# Nanobody substitutions at an Fe-S oxidoreductase interface

Target, an Fe-S oxidoreductase: MKRMLFDSPVSRLGYLYANLVGLVWGSIWSTGRVQRRNGLWIFTGMPNWTFGRGGSCVGGCYLTGTNVSDDVLEHEAVHKRQWQRYGMLFPLFYLAAGTNPLKNRFEIEAGLEKGGYIRPARRGRQ

Starting nanobody: QVQLVESGGGSVQAGGSLRLSCAASGSTHTIAVMGWFRQAPGKEREGVAALDTDFLFTYYANSVKGRFTVSLDNAKNTVYLQMNSLKPEDTALYYCAASKYDDGSYLSEKLYDYWGQGTQVTVSA

Modelled complex:
């Protein structure tokens, strides 16, 4: 069962569907250029109501206003990997892991410092 | 930082097959493109095959189309180069490469930021 649902053709199809959703949503609302960086399709200049907190990762698409530092993109690339592994089950697992990002295992895996949830120990990078 | 380690090189007779592997470690989630390059003695390094990590589209040099296949195991962060119908002119040091950026120049060295040390492939007549 787990091999059929995780890191599988099924989860890959879910990831690709999430890519479609992100590409459509980003294309409708983005005022910036679409670019491919750090393994992500990046949409900037999005209205604040179209994404959560500092930005949203939907599949391999990162939707944000201006929040594109290298640390944030590295953090969001881990969310892309989570989408690839879990497919469309990822939003359910994310919700089940809780609403506090400091205790959510998916946010911890992506790096709380890089995601901007805690202050970085070494300033010199974004 | 991304580290790349190639394996699978060796000697084989013409017409034979080899499969090269390239294991990626470190910040592998930031990789947009992976590719294979080769350098024969006395020649410039040339692109052989590449793929994007998002949609897994593949790109090949004309000299290897139909004989070589590049693939990615995303769970293992490993890219493979299956080389079939090998010829003596395929003899070279084969390198794995990766980039955080995708500007469409998949067989150009300039796209790639990270490189492995290479694995030797020798094809005897």
């Amino acid at each position: 069962m787990k091999r059929m649902l995780f890191d599988s053709p099924v989860s890959r199809l879910g990831y690709l569907y999430a890519n479609l959703v992100g590409l459509v949503w980003g294309s409708i609302w983005s005022t910036g250029r679409v670019q491919r960086r750090n393994g992500l399709w990046i949409f900037t200049g999005m209205p604040n109501w179209t994404f959560g907190r500092g930005g949203s990762c939907v599949g391999g698409c990162y939707l944000t206003g201006t929040n594109v530092s290298d640390d944030v993109l590295e953090h969001e690339a881990v969310h892309k990997r989570q989408w690839q592994r879990y497919g469309m089950l990822f939003p359910l697992f994310y919700l089940a892991a809780g609403t506090n990002p400091l205790k959510n295992r998916f946010e911890i895996e992506a790096g709380l410092e890089k995601g901007g949830y805690i202050r970085p120990a070494r300033r010199g990078r974004q | 930082q991304v580290q790349l380690v190639e394996s699978g090189g060796g000697s084989v007779q013409a017409g034979g097959s080899l499969r090269l592997s390239c294991a990626a470690s470190g910040s592998t989630h930031t990789i947009a493109v992976m590719g294979w390059f080769r350098q024969a003695p006395g020649k410039e390094r040339e692109g052989v095959a590449a793929l994007d990590t998002d949609f897994l589209f593949t790109y090949y040099a004309n000299s290897v189309k139909g004989r070589f296949t590049v693939s990615l195991d995303n769970a293992k962060n490993t890219v493979y180069l299956q080389m079939n119908s090998l010829k003596p002119e395929d003899t070279a040091l084969y390198y794995c490469a990766a980039s955080k950026y995708d500007d469409g120049s998949y067989l150009s060295e300039k796209l790639y930021d990270y490189w492995g040390q290479g694995t030797q492939v020798t094809v005897s007549a």

The target site combines a strand and loop segment, Arg36 to Trp41, with helical residues from Arg12 to Leu23 and Ala77 to Gln84. Numbering runs sequentially along each chain, without an antibody scheme.

All complexes here are modeled, and every binding outcome is a prediction drawn from them. Each variant makes substitutions in the incumbent, the best nanobody so far, and is compared with it.

## CDR1 and CDR3 along the target strand

The first variant combines Thr30 to Leu and Asp102 to Tyr. Thr30 touches target Asn38 and shares a backbone hydrogen bond with target Gly39, while Asp102 forms a salt bridge with target Arg36. Predicted affinity decreases sharply. No reliable binding pose emerges, and neither substitution can be singled out.

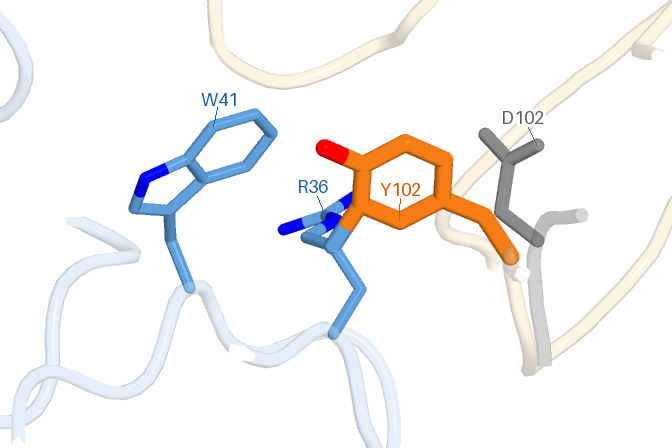
Asp102 to Tyr near target Arg36 and Trp41, with the old side chain gray, the new one orange and target residues blue. Only one of the repeated predictions is pictured each time, with dashes for its possible hydrogen bonds; the description keeps to bonds found in a majority of the models.

Next come His29 to Tyr, Ala32 to Ser and Asp102 to Tyr. His29 rests against target Ala77, Val78 and Arg81, and the other two contact target Arg36. Predicted binding is stronger, and this variant becomes the incumbent.

Tyr29 gains a backbone hydrogen bond to target Lys80, Ser32 hydrogen-bonds to target Arg36 and Gly39, and Tyr102 pairs backbones with that arginine. Binder Asp52 now supplies a salt bridge to it, perhaps replacing Asp102's. The credit is shared, but tolerance of Tyr102 here casts suspicion on Leu30 in the previous variant.

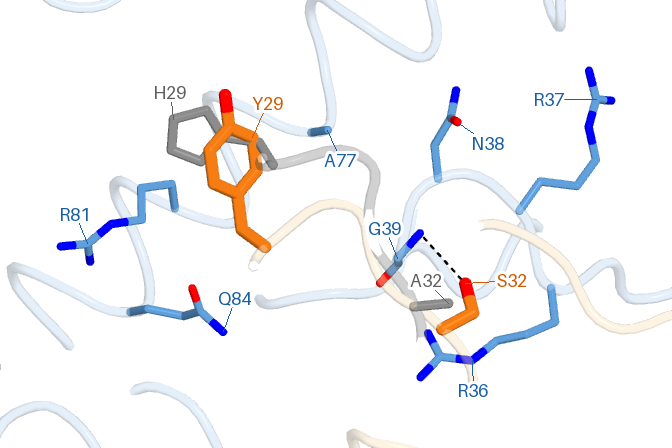
His29 to Tyr and Ala32 to Ser, with target Arg36, Gly39, Ala77 and Arg81.

## CDR1 and CDR2 between strand and helices

Tyr29 to Lys is paired with Asp54 to Ile. Tyr29 contacts target Ala77, Lys80 and Arg81, while Asp54 hydrogen-bonds to target Tyr15 and forms salt bridges with target Arg36 and Lys80. The variant is predicted to bind far more weakly and has no dependable pose. Adding positive charge while removing negative charge probably suits this basic patch poorly.

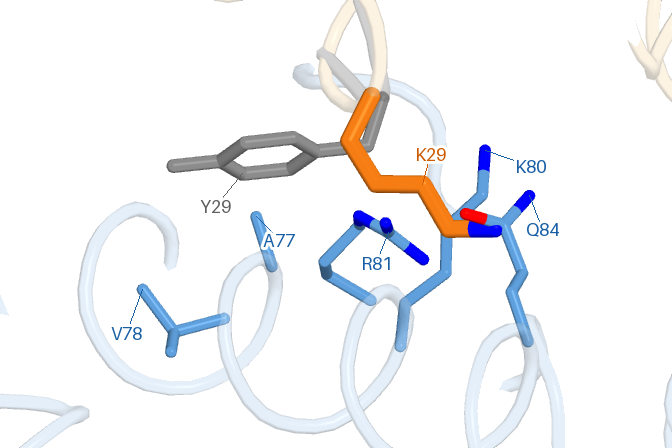
Tyr29 to Lys, overlaid on the incumbent's pose beside target Ala77, Lys80 and Arg81.

Ser32 to Trp replaces a residue that lies against target Arg36 and bonds to the backbone of target Gly39. Predicted affinity decreases steeply. The nanobody cannot be placed with confidence, plausibly because the indole ring has no room so near the strand.

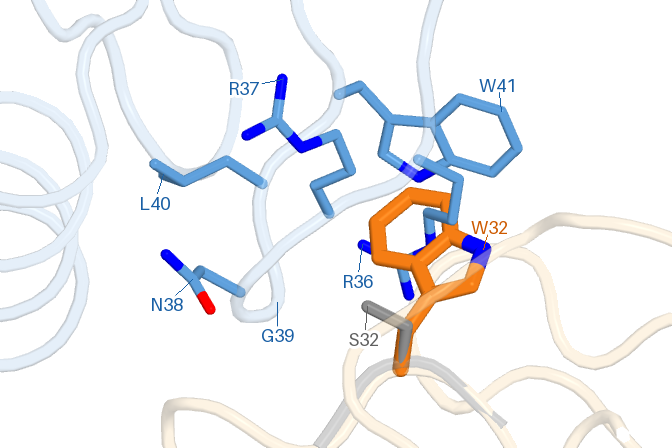
Ser32 to Trp, overlaid on the incumbent's pose along target Arg36 through Trp41.

Ser32 to Glu puts an acid at the same contact with target Arg36. Predicted binding is much weaker, with no settled pose. Any attraction to the arginine apparently fails to compensate for a longer side chain and the missing hydroxyl.

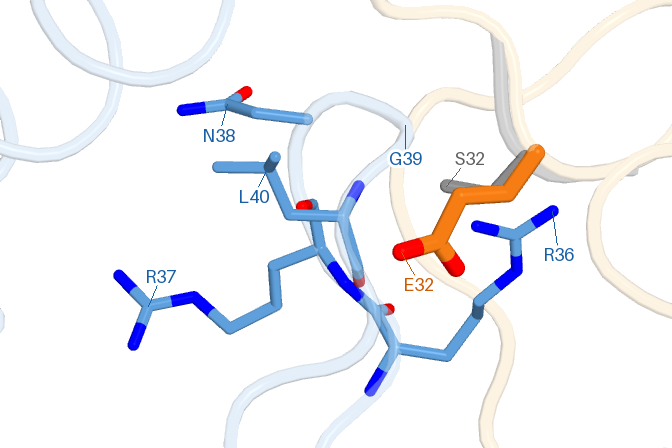
Ser32 to Glu, overlaid on the incumbent's pose along target Arg36 through Leu40.

Another variant joins Asp52 to Ser, Thr53 to Val and Lys100 to Arg. Asp52 and Thr53 hold target Arg36 by a salt bridge and a hydrogen bond respectively, and Lys100 pairs backbones with target Asn38. Predicted affinity decreases greatly, leaving the pose uncertain. Stripping polar partners from target Arg36 is a likely cause, though Arg100 may contribute.

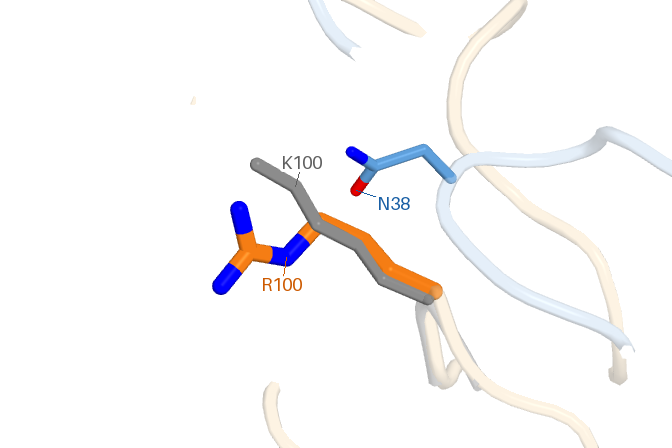
Lys100 to Arg, overlaid on the incumbent's pose beside target Asn38.

Ser32 to Trp, Asp52 to Trp and Lys100 to Trp together alter contacts with target Arg36, Asn38 and Gly39. This variant is predicted to bind much more weakly and lacks a reliable pose. Trp32 alone already has that effect, so little can be inferred about the other tryptophans.

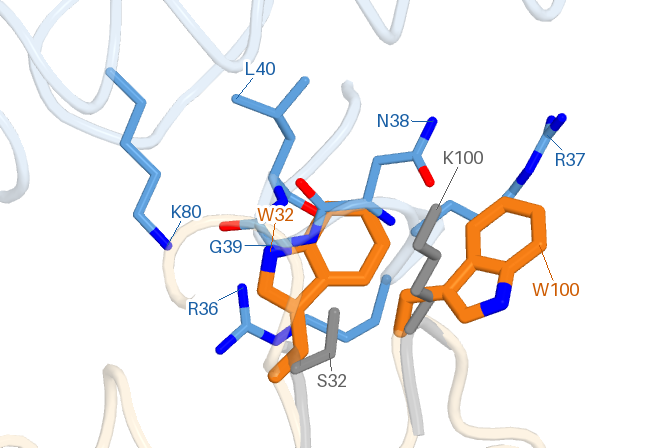
Ser32 to Trp and Lys100 to Trp, overlaid on the incumbent's pose near target Arg36, Asn38 and Lys80.

## Around target Arg36 and Trp41

Ile31 to Leu accompanies Tyr102 to Phe. Ile31 only grazes target Gly39 and Lys80, whereas Tyr102 lies against target Arg36 and pairs with its backbone. Predicted affinity increases, and both substitutions carry forward.

Phe102 preserves those contacts, suggesting that the tyrosine hydroxyl is dispensable. Leu31 remains peripheral, while binder Asp54 gains contact and a hydrogen bond with target Trp41. A subtle settling of the loops may explain the gain, but neither substitution is isolated.

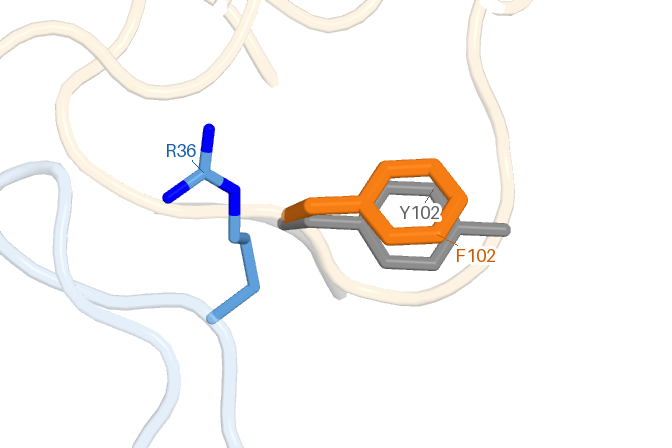
Tyr102 to Phe beside target Arg36.

Tyr29 to Gln, Thr30 to Phe and Leu31 to Thr come together in CDR1. Tyr29 leans on the target helix from Ala77 to Arg81, Thr30 meets target Asn38 and Gly39, and Leu31 makes only glancing contact. Predicted binding is far weaker, and no trustworthy pose results. Losing the ring at 29 or adding bulk at 30 could be responsible.

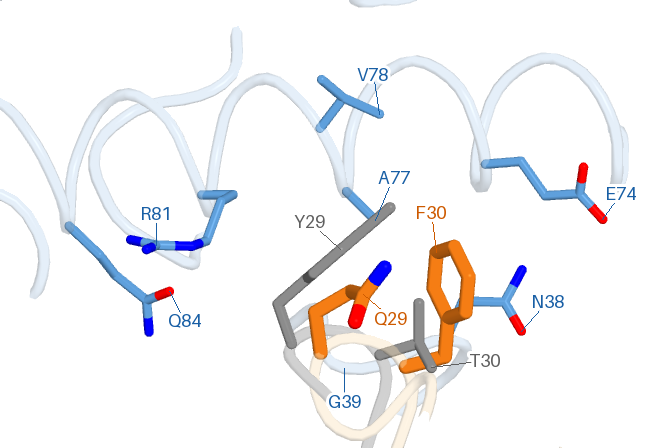
Tyr29 to Gln and Thr30 to Phe, with target Asn38, Gly39, Ala77 and Arg81.

The next variant carries Asp54 to Tyr, Lys100 to Gln and Tyr101 to Glu. Asp54 hydrogen-bonds to target Tyr15, Asn19 and Trp41, Lys100 pairs with target Asn38, and Tyr101 touches target Arg37. Predicted affinity decreases markedly.

The pose shifts: Tyr54 lies against target Asn19, Arg36, Trp41 and Gly60, Gln100 keeps its backbone bond, and Glu101 scarcely reaches target Arg37. Despite new contacts elsewhere, binder Tyr29 loses its bond to target Lys80, and binder Ser32 leaves target Arg36. The bulky Tyr54 may be displacing CDR1, though it is not tested alone.

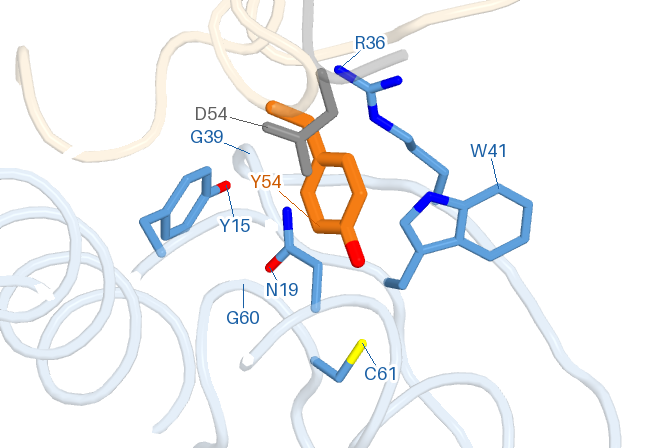
Asp54 to Tyr among target Tyr15, Asn19, Arg36, Trp41 and Gly60.

## Side chains facing target Arg36 to Gly39

Ser32 to Lys changes the residue bonded to target Arg36 and Gly39. The variant is predicted to bind far more weakly, with its placement unresolved. A long cation probably fits poorly in a tight space beside arginine.

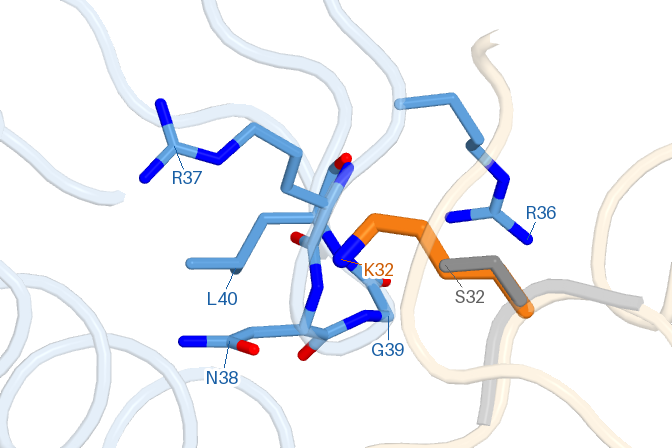
Ser32 to Lys, overlaid on the incumbent's pose along target Arg36 through Leu40.

Phe102 to Ile exchanges the ring lying against target Arg36 for a branched aliphatic group. Predicted affinity decreases sharply, and no convincing pose is found. Hydrophobicity alone seems insufficient: a flat group may suit arginine better, or branching near the backbone may disturb the pairing.

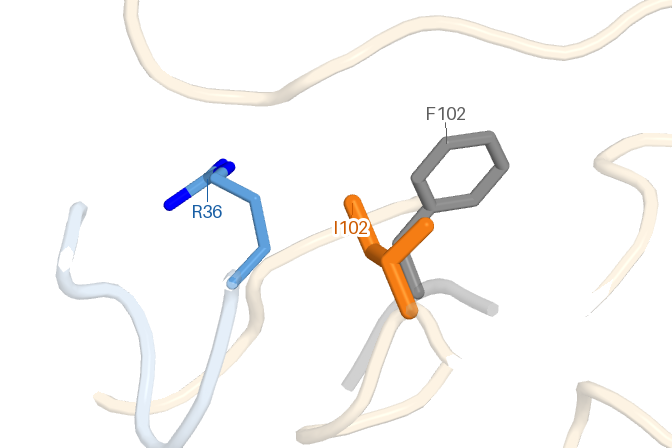
Phe102 to Ile beside target Arg36.

Ser32 to Ala removes the hydroxyl that bonds to the backbone of target Gly39. Predicted binding is much weaker. Ala32 retains the contacts with target Arg36 but lacks that bond. Binder Asp54 trades hydrogen bonds to target Asn19 and Trp41 for a salt bridge with target Lys80. Serine's value therefore appears to lie in its hydroxyl as well as its size.

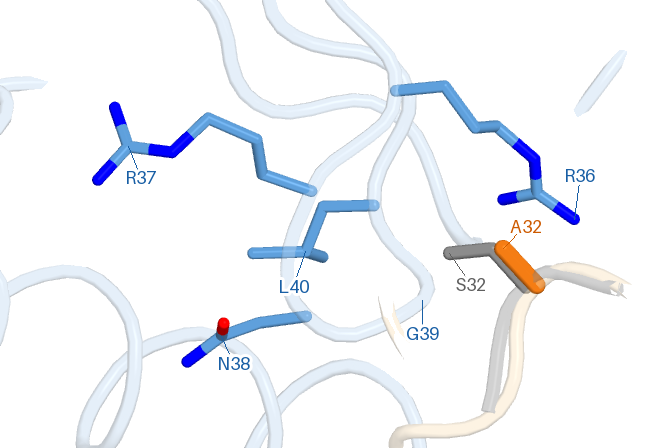
Ser32 to Ala along target Arg36 through Leu40.

Tyr101 to Asp replaces a ring resting on target Arg37. The variant is predicted to bind more tightly and becomes the incumbent. Asp101 keeps that contact and hydrogen-bonds to the backbone of target Asn38, against which binder Lys100 now also settles. A short acid probably suits both this geometry and the nearby positive charge. The earlier Glu101 is longer and has accompanying substitutions, so it offers no clean comparison.

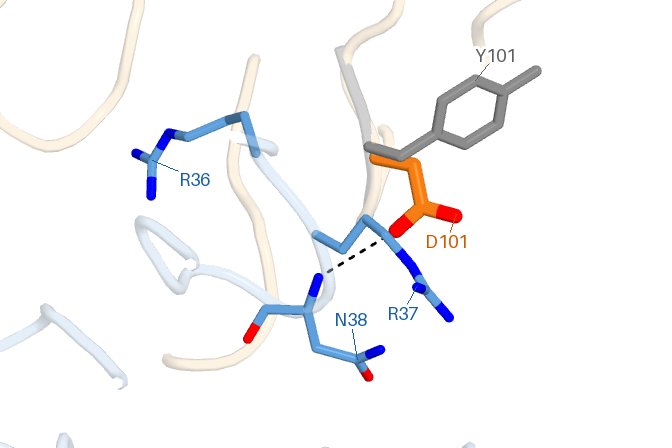
Tyr101 to Asp with target Arg36, Arg37 and Asn38.

Ser32 to Gln and Phe102 to Asp both change neighbors of target Arg36. Predicted affinity decreases greatly, without a credible pose. Asp102 is compatible with the starting pose, so Gln32 is a natural suspect, although losing the ring may also matter.

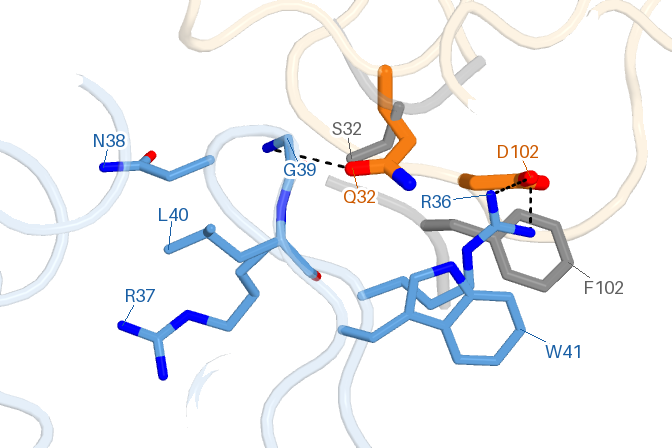
Ser32 to Gln and Phe102 to Asp along target Arg36 through Trp41.

Lys100 to Tyr alters a residue that touches target Asn38 and pairs with its backbone. Predicted binding is far weaker. Tyr100 keeps only the backbone bond, binder Phe102 no longer rests on target Arg36, and binder Asp54 loses its bond to target Asn19. The ring may unsettle neighboring contacts, though these changes do not clearly explain so large a drop.

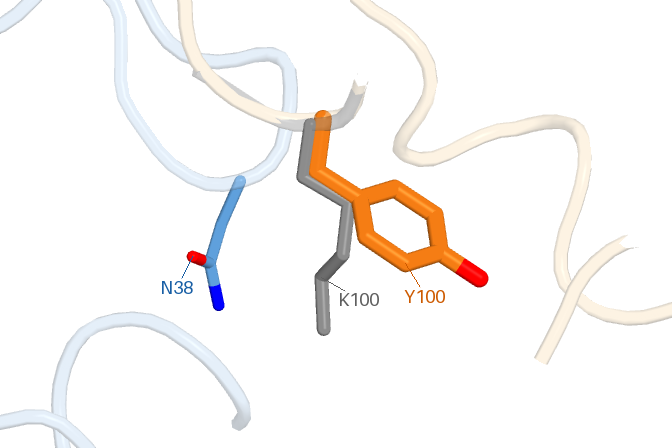
Lys100 to Tyr beside target Asn38.

## The whole interface

The best design carries His29 to Tyr, Ile31 to Leu, Ala32 to Ser, Tyr101 to Asp and Asp102 to Phe. It is predicted to bind far more tightly than the starting nanobody, with a confidently modeled interface.

Final nanobody: QVQLVESGGGSVQAGGSLRLSCAASGSTYTLSVMGWFRQAPGKEREGVAALDTDFLFTYYANSVKGRFTVSLDNAKNTVYLQMNSLKPEDTALYYCAASKDFDGSYLSEKLYDYWGQGTQVTVSA

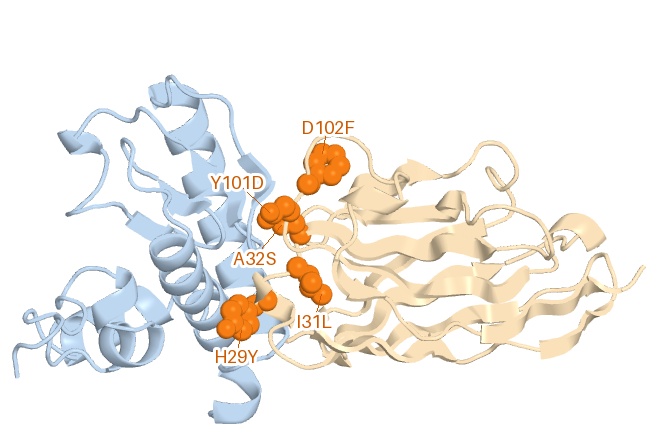
The final complex, with the target pale blue, the binder pale orange and side chains that differ from the start as orange spheres.

The predictions favor a binder whose positions 30, 100 and 102 pair backbones with target Gly39, Asn38 and Arg36. Single substitutions support serine at binder position 32, lysine over tyrosine at 100, aspartate over tyrosine at 101 and phenylalanine over isoleucine at 102. Combined substitutions suggest, less firmly, keeping a ring at 29, threonine at 30, and polar Asp52, Thr53 and Asp54 facing target Arg36, Tyr15, Asn19 and Trp41.

The predictions most consistently disfavor enlarging binder Ser32, and they also penalize removing its hydroxyl. They further caution against replacing the polar CDR2 residues with hydrophobic or bulky ones.